User: The target is bacterial thioredoxin.

Target sequence: MSTVELTKENFDQVVSQNDFVLIDFWASWCGPCRQFAPVYEGASERHQDLVFAKVDTEAQPELAAAFEIRSIPTLMIVRENVAVFSQPGALPEPALEDVIGQARGLDMDEVRKSIEDAQ

Starting binder: RKKIYFSYEELKEIAKEELKKRGEDEKDVYMILLMFAFNKFRYYAFDSIEEAEKAISKYADKAIEIIKKYQ

Co-folded model of the target and the binder:
């Protein structure tokens, strides 16, 4: 198991020390979250160069509120301080691998330029 | 005319200064403010430092409300 629990106590350290972080927002009462958990854990073992974080929204309601989480599970991917993916719903393994692959392939200078140009 | 991107470290300094101006030293308020700033500033460049400071001030209000709600 290569995932890290994200809390209000370690949020700053985790995001300041890592340029490629995935975040799974979940809760124990959520059936689809339980279905997604092994997919996420498997990816964390295959992609040990990336940080796979999890937010227990029951234990960390302030985090969930600050991130404006409206449904769970929600997966967010942050690269170099840019949210490059944010989508509710459990992903099957092939979809998660595809999203990770696309996130790895981004040219972040172009991504930031695109955001600047759109504003 | 150029947009300004703020690094996470730059946002932390703006957040610290805002809370200092308010006399707010509660650690949980600071951490929630950072979470708002991290989430929102991931998608925006700003026209000026003043615009970023205004946004941070608004999120400080929200951070204080959230802390009160979950105490």
């Amino acid at each position: 198991m290569s995932t890290v629990e994200l809390t209000k106590e370690n949020f700053d350290q985790v995001v300041s020390q890592n340029d490629f972080v995935l975040i799974d927002f979940w809760a124990s009462w959520c059936g689809p979250c339980r279905q997604f958990a092994p997919v996420y854990e498997g990816a964390s073992e295959r992609h040990q160069d990336l940080v796979f974080a999890k937010v227990d929204t029951e234990a960390q309601p302030e985090l969930a509120a600050a991130f404006e989480i409206r449904s769970i599970p929600t997966l967010m991917i942050v690269r170099e301080n840019v949210a490059v993916f944010s989508q509710p719903g459990a992903l099957p393994e092939p979809a998660l691998e595809d999203v990770i692959g696309q996130a790895r392939g981004l040219d972040m200078d172009e991504v930031r330029k695109s955001i600047e140009d759109a504003q | 005319r150029k947009k300004i991107y703020f690094s996470y470290e730059e946002l932390k300094e703006i957040a610290k200064e805002e809370l200092k101006k308010r006399g707010e030293d509660e650690k949980d308020v600071y951490m929630i403010l950072l979470m708002f700033a991290f989430n929102k500033f991931r998608y925006y460049a700003f026209d000026s430092i003043e615009e970023a400071e205004k946004a941070i001030s608004k999120y400080a209000d929200k951070a204080i409300e959230i802390i009160k709600k979950y105490q």

The structures and binding outcomes here are computed, not measured.

In the first round, would N39M with Y44R be a predicted gain or loss for binding?

Expert: Neither one. Binder N39, in helix 2, rests against target F67, and methionine also reaches F11. Loop residue Y44 has no steady contact, and arginine only grazes target Q119. The added contact brings no net benefit, so the starting design remains the reference, the best so far.

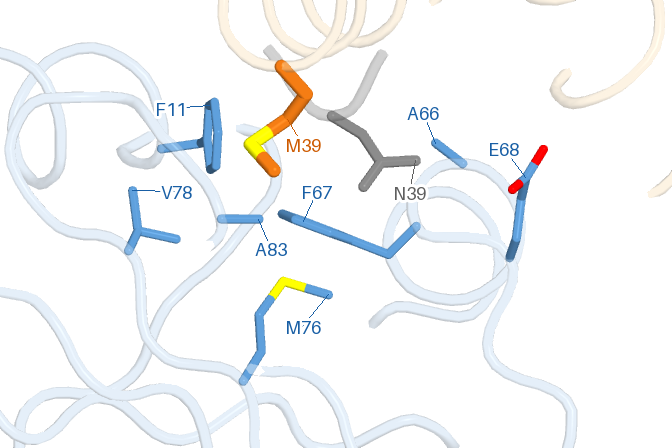
N39M near target F11, F67 and V78, with the old side chain gray, the new one orange and target residues blue. These views use one predicted model apiece and draw its polar contacts as dashes; the text follows the consensus of the predictions, so the two can differ.

User: Does F36N weaken predicted binding?

Expert: Yes, it does, and the substitution is dropped. F36 in helix 2 lies against target A66, while the asparagine variant cannot be placed reliably. A small polar amide is probably a poor replacement for a ring covering nonpolar surface.

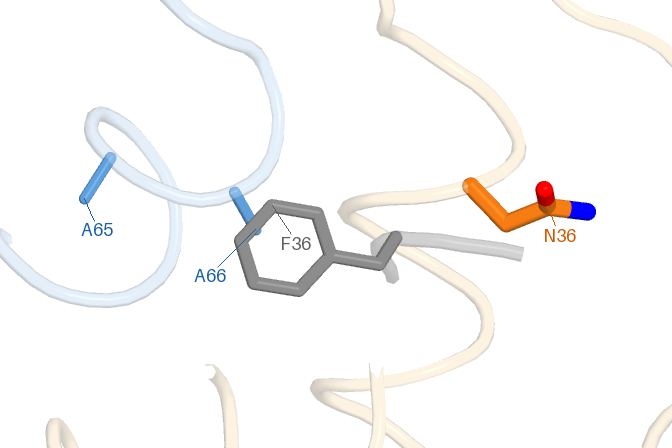
F36N near target A65 and A66, with the variant overlaid on the earlier design's pose.

User: Can you tell me whether M31W improves or worsens modelled binding?

Expert: It worsens it, so the reference stands. M31 in helix 2 touches target D12. With tryptophan the binding position becomes uncertain, perhaps because the rigid double ring needs too much room.

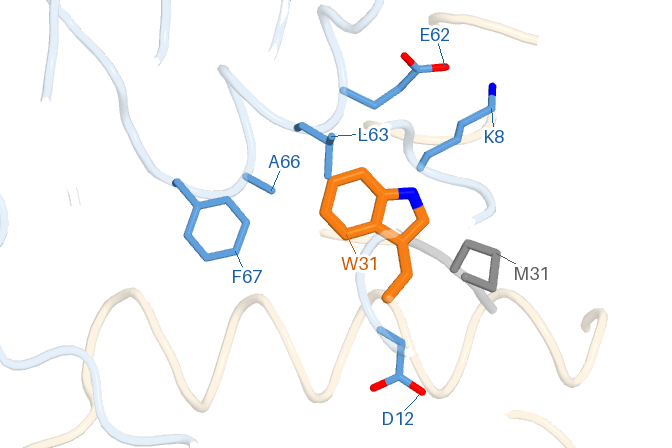
M31W with target K8, D12, E62 and F67.

User: Is the F38W and K40H variant a predicted improvement or regression over the reference?

Expert: Neither; it performs on par and is not kept. F38 in helix 2 sits on a hydrophobic patch of target F11, V15, F67 and V78. Tryptophan keeps those contacts, adds I23 and hydrogen-bonds to N81. Meanwhile, loop residue K40 trades its salt bridge to target E68 for a faint histidine contact. The effects may cancel, but this round cannot separate them.

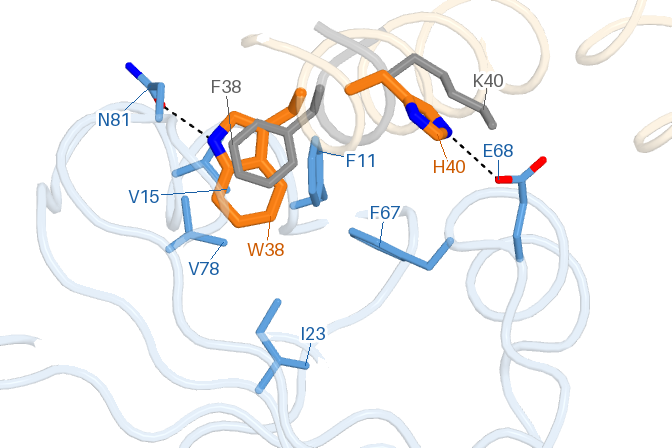
F38W and K40H with target F11, V15, F67, E68 and N81.

User: What would you expect from M35F?

Expert: Expect weaker binding, so methionine stays. M35 in helix 2 nestles among target K8, F11, L63, A66 and F67, and phenylalanine leaves no dependable model of the complex. A flexible chain may follow this surface better than a flat ring.

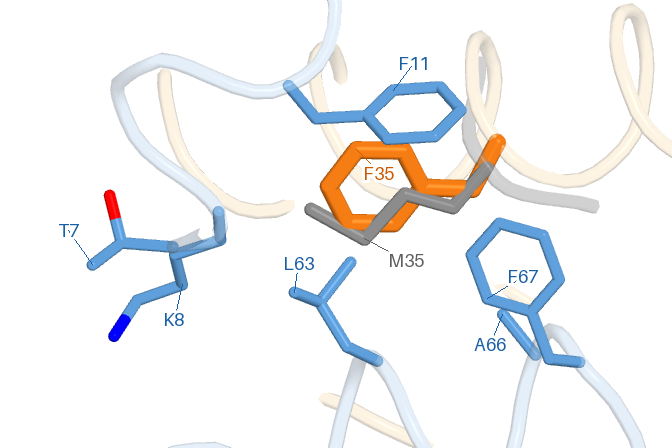
M35F among target K8, F11, L63, A66 and F67.

User: Would M31I with I67V be a gain or a loss in the predictions?

Expert: A gain, and this variant becomes the reference. Binder position 31 moves from target D12 to K8, whose long aliphatic stem can suit isoleucine. Binder position 67, in helix 3, has no steady target contact before or after. Neither substitution can be credited alone.

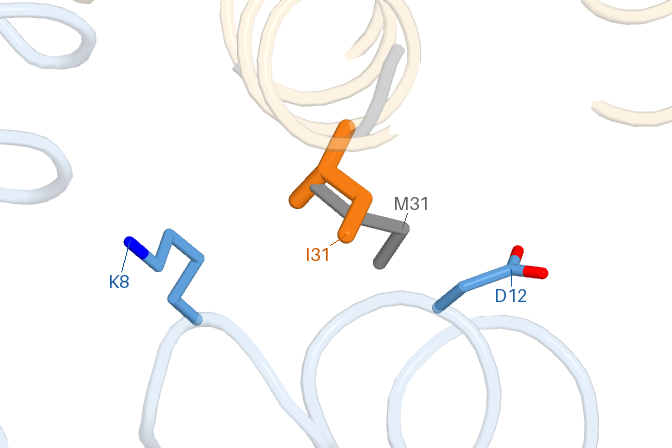
M31I beside target K8 and D12.

User: Does Y43I weaken computed binding?

Expert: Yes, and it is discarded. Loop residue Y43 only brushes target A83 and I115, yet the isoleucine variant has no trustworthy placement. Such light contacts do not explain the loss; tyrosine may help shape the loop.

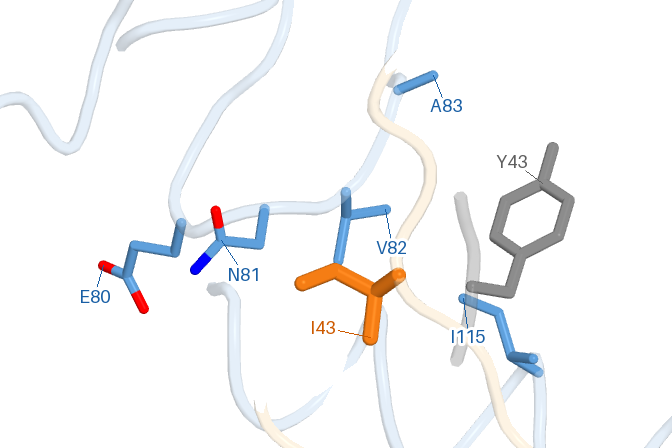
Y43I near target E80, A83 and I115, with the variant overlaid on the earlier design's pose.

User: Does K3E improve or worsen predicted binding?

Expert: It worsens it greatly, leaving the reference unchanged. K3, in the binder's opening loop, lies against target E116 and Q119. With glutamate, the model cannot settle on a binding position. A negative charge beside target E116 and D117 is plausibly repelled.

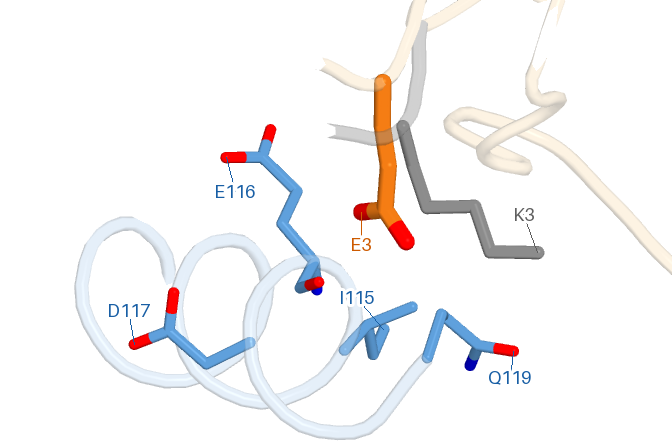
K3E near target E116, D117 and Q119, with the variant overlaid on the earlier design's pose.

User: Is A37I a modelled improvement or regression?

Expert: An improvement, and it is carried forward. Neither alanine nor isoleucine at this helix 2 position touches the target steadily. Elsewhere, binder Y43 gains contact with target R112, while binder K3 loses E116 and Y5 loses R112. The benefit looks indirect, and the contacts leave its cause unclear.

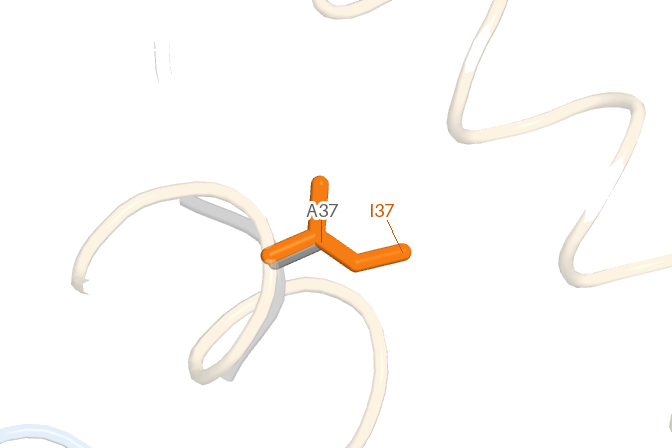
A37I, with no target residue close enough to draw.

User: What would you expect if K3I were applied?

Expert: Expect weaker binding, so lysine stays. K3 now just skims target Q119, and isoleucine makes no lasting contact. Binder Y44 gains target N81, but binder R42 loses N81 and A83, and A45 loses its backbone hydrogen bond to Q119. Since both replacements fare poorly, lysine's positive charge may help near this acidic stretch.

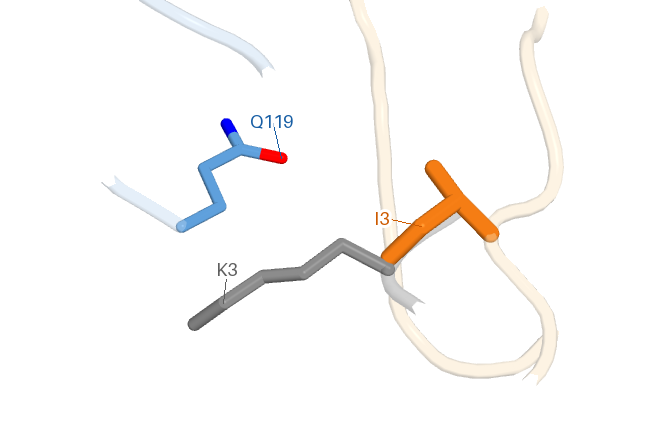
K3I beside target Q119.

User: Would L34A be a predicted gain or loss?

Expert: A large gain, making it the new reference. L34 in helix 2 rests on target D12, a charged partner for a hydrophobic side chain. With alanine the binder shifts, and position 34 meets target F11 and F67. Binder Y30 gains target K8 and binder Y8 gains S16, while binder D28 gives up both its salt bridge to K8 and its proximity to the like-charged E62. In this arrangement, binder I37 sits in the target's hydrophobic patch. The smaller side chain probably lets the helix settle more closely.

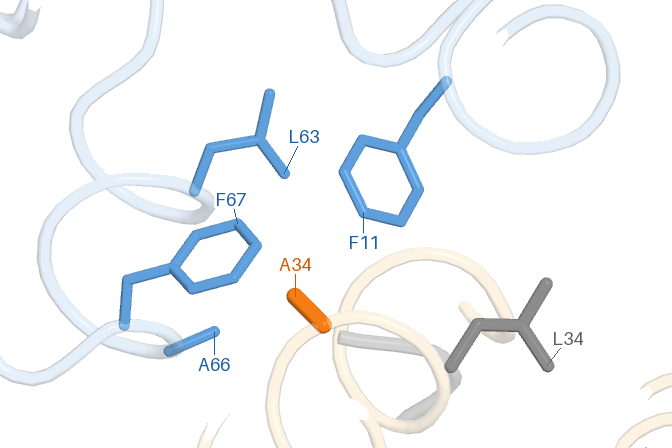
L34A with target F11, L63, A66 and F67, with the old binder overlaid on the new pose.

User: Does K40H on its own weaken predicted binding?

Expert: Yes, sharply, and it is rejected. K40 now lies along target V82 and I115 and hydrogen-bonds to the backbone of A83. Histidine only grazes E68, and the binder moves, losing its Y5 hydrogen bond to target E116 and its Y8 contacts with V15 and S16. Lysine's reach seems more important here than in the earlier pose, where K40H with F38W is neutral.

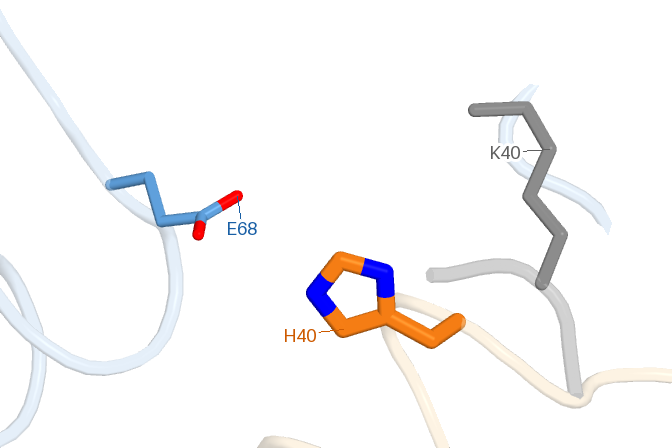
K40H near target E68, with the old binder overlaid on the new pose.

User: Can you tell me whether I31V improves or worsens modelled binding?

Expert: Neither; it looks neutral, and isoleucine stays. I31 now rests on target E62, while valine lightly touches E62 and A66. Losing a methyl group seems tolerable here.

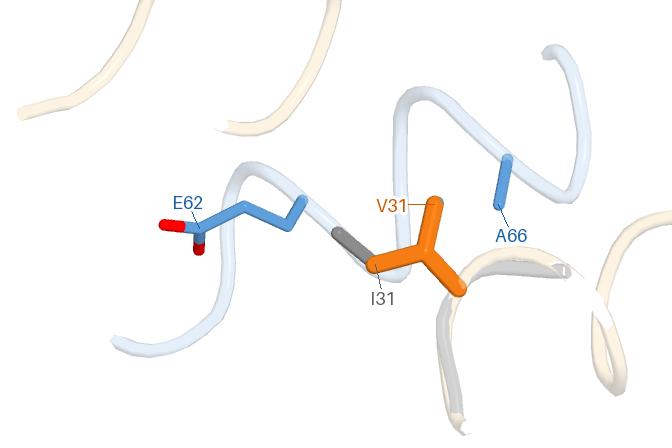
I31V beside target E62 and A66.

User: Is Y30P a computed improvement or regression over the reference?

Expert: Neither; it is about level, so the reference holds. Y30, early in helix 2, covers target K8, F11, E62 and L63. Proline keeps K8 and F11, and binder D28 regains its salt bridge to K8, though it again nears E62. Proline is often tolerated near a helix's start, which may apply here.

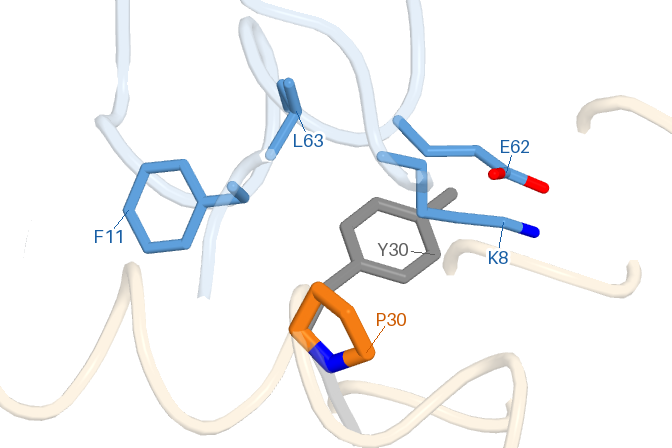
Y30P with target K8, F11, E62 and L63.

User: What would you expect from I31W?

Expert: Expect much weaker binding; it is not adopted. Position 31 leaves target E62 for K8 and E9 as the binder shifts, and binder Y5 and Y8 lose their holds on target E116, V15 and S16. Together with M31W, this suggests tryptophan is too bulky here.

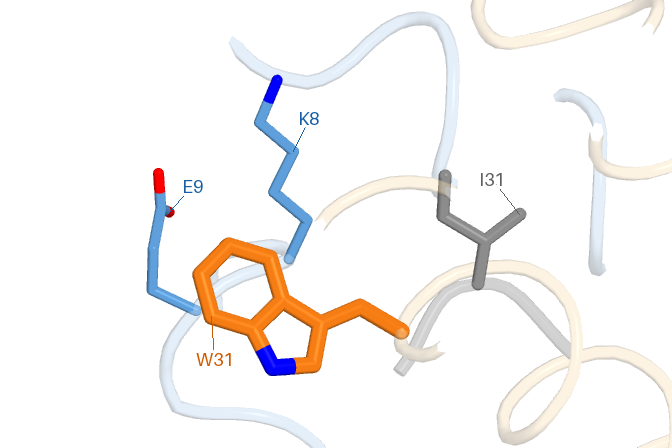
I31W near target K8 and E9, with the old binder overlaid on the new pose.

User: Would Y30M be a gain or a loss for predicted binding?

Expert: A large loss, so tyrosine stays. Methionine keeps none of Y30's contacts with target K8, F11, E62 and L63. The binder moves, and its Y8 loses target S16. Since proline is tolerated, an aromatic ring is not essential; staying against target K8 and F11 may be what matters.

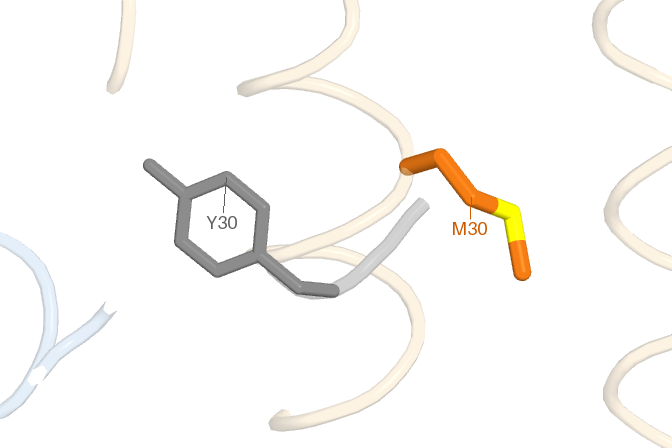
Y30M, with the old binder overlaid on the new pose and no target residue close enough to draw.

User: Does M35N with R42Y weaken modelled binding?

Expert: Yes, severely, and neither is kept. Position 35 still touches target A66, but with a polar side chain. Loop residue R42 hydrogen-bonds to target N81 and the backbone of E80, whereas tyrosine merely leans on N81. Binder Y43 also loses its hydrogen bond to E80. The lost bonds are a plausible cause, but either substitution could be responsible.

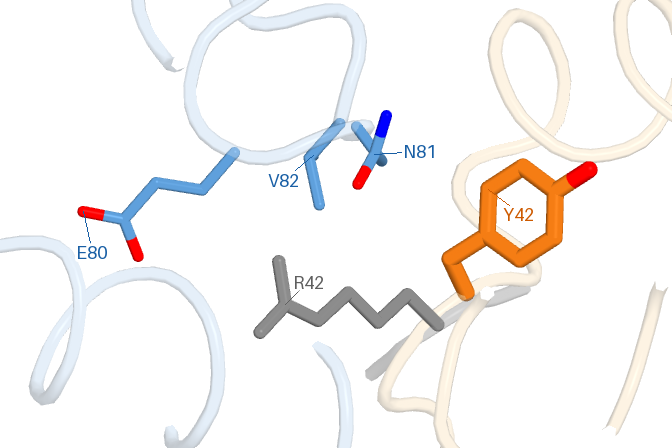
R42Y beside target E80, N81 and V82.

User: Does A45N improve or worsen predicted binding?

Expert: It worsens it greatly and is set aside. Loop residue A45 hydrogen-bonds to target Q119 through its backbone, and asparagine keeps that bond and adds another. However, the binder shifts, its Y5 loses the hydrogen bond to target E116, and its Y8 leaves V15 and S16. The local gain apparently cannot offset those losses.

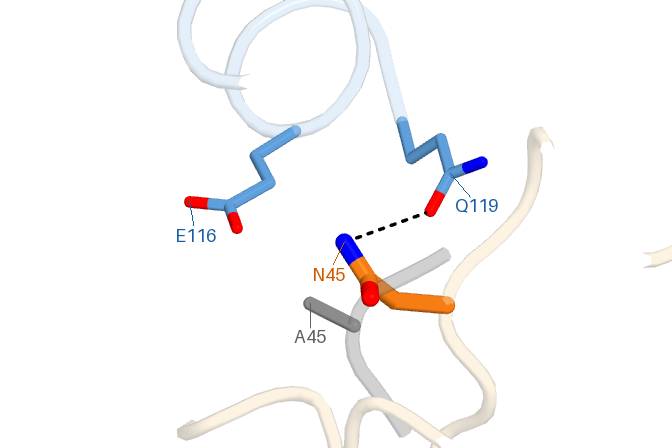
A45N beside target E116 and Q119.

User: Which design is best overall, and what does this target want?

Expert: The best carries M31I, L34A, A37I and I67V, and is predicted to bind far better than the start, with a confidently modelled interface.

Final binder: RKKIYFSYEELKEIAKEELKKRGEDEKDVYIILAMFIFNKFRYYAFDSIEEAEKAISKYADKAIEIVKKYQ

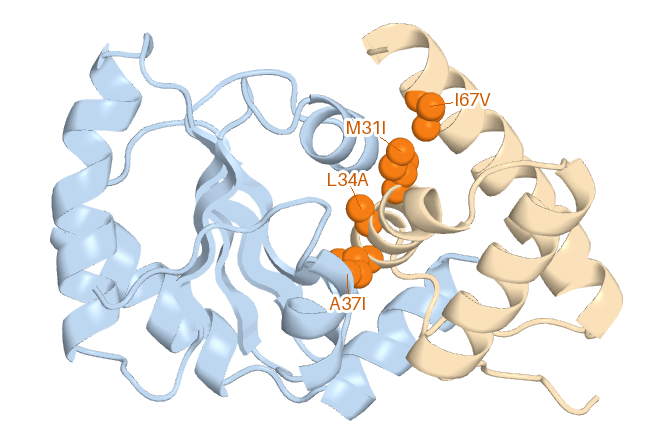
The final complex, with the target pale blue, the binder pale orange and side chains that differ from the start as orange spheres.

The predictions favor binder helix 2 fitting closely against the target's hydrophobic patch around F11, V15, F67 and V78. That means a small alanine at binder position 34, isoleucine at 37 to cover the patch, and F38 alongside on target F67 and M76. Position 31 suits a compact branched side chain, and 35 does best so far with methionine. Position 30 accepts tyrosine or proline, both of which touch target K8 and F11.

Around this core, the predictions favor long polar side chains in the binder's loop: K40 reaching the target's A83 backbone, and R42 and Y43 bonding around E80 and N81. They also favor keeping K3, F36 and A45, with binder Y5 on target E116 and binder Y8 on V15 and S16.

They disfavor large rings at binder positions 31 and 35, methionine at 30, a negative charge at 3, and substitutions that add a local bond while displacing the binder from its wider contacts.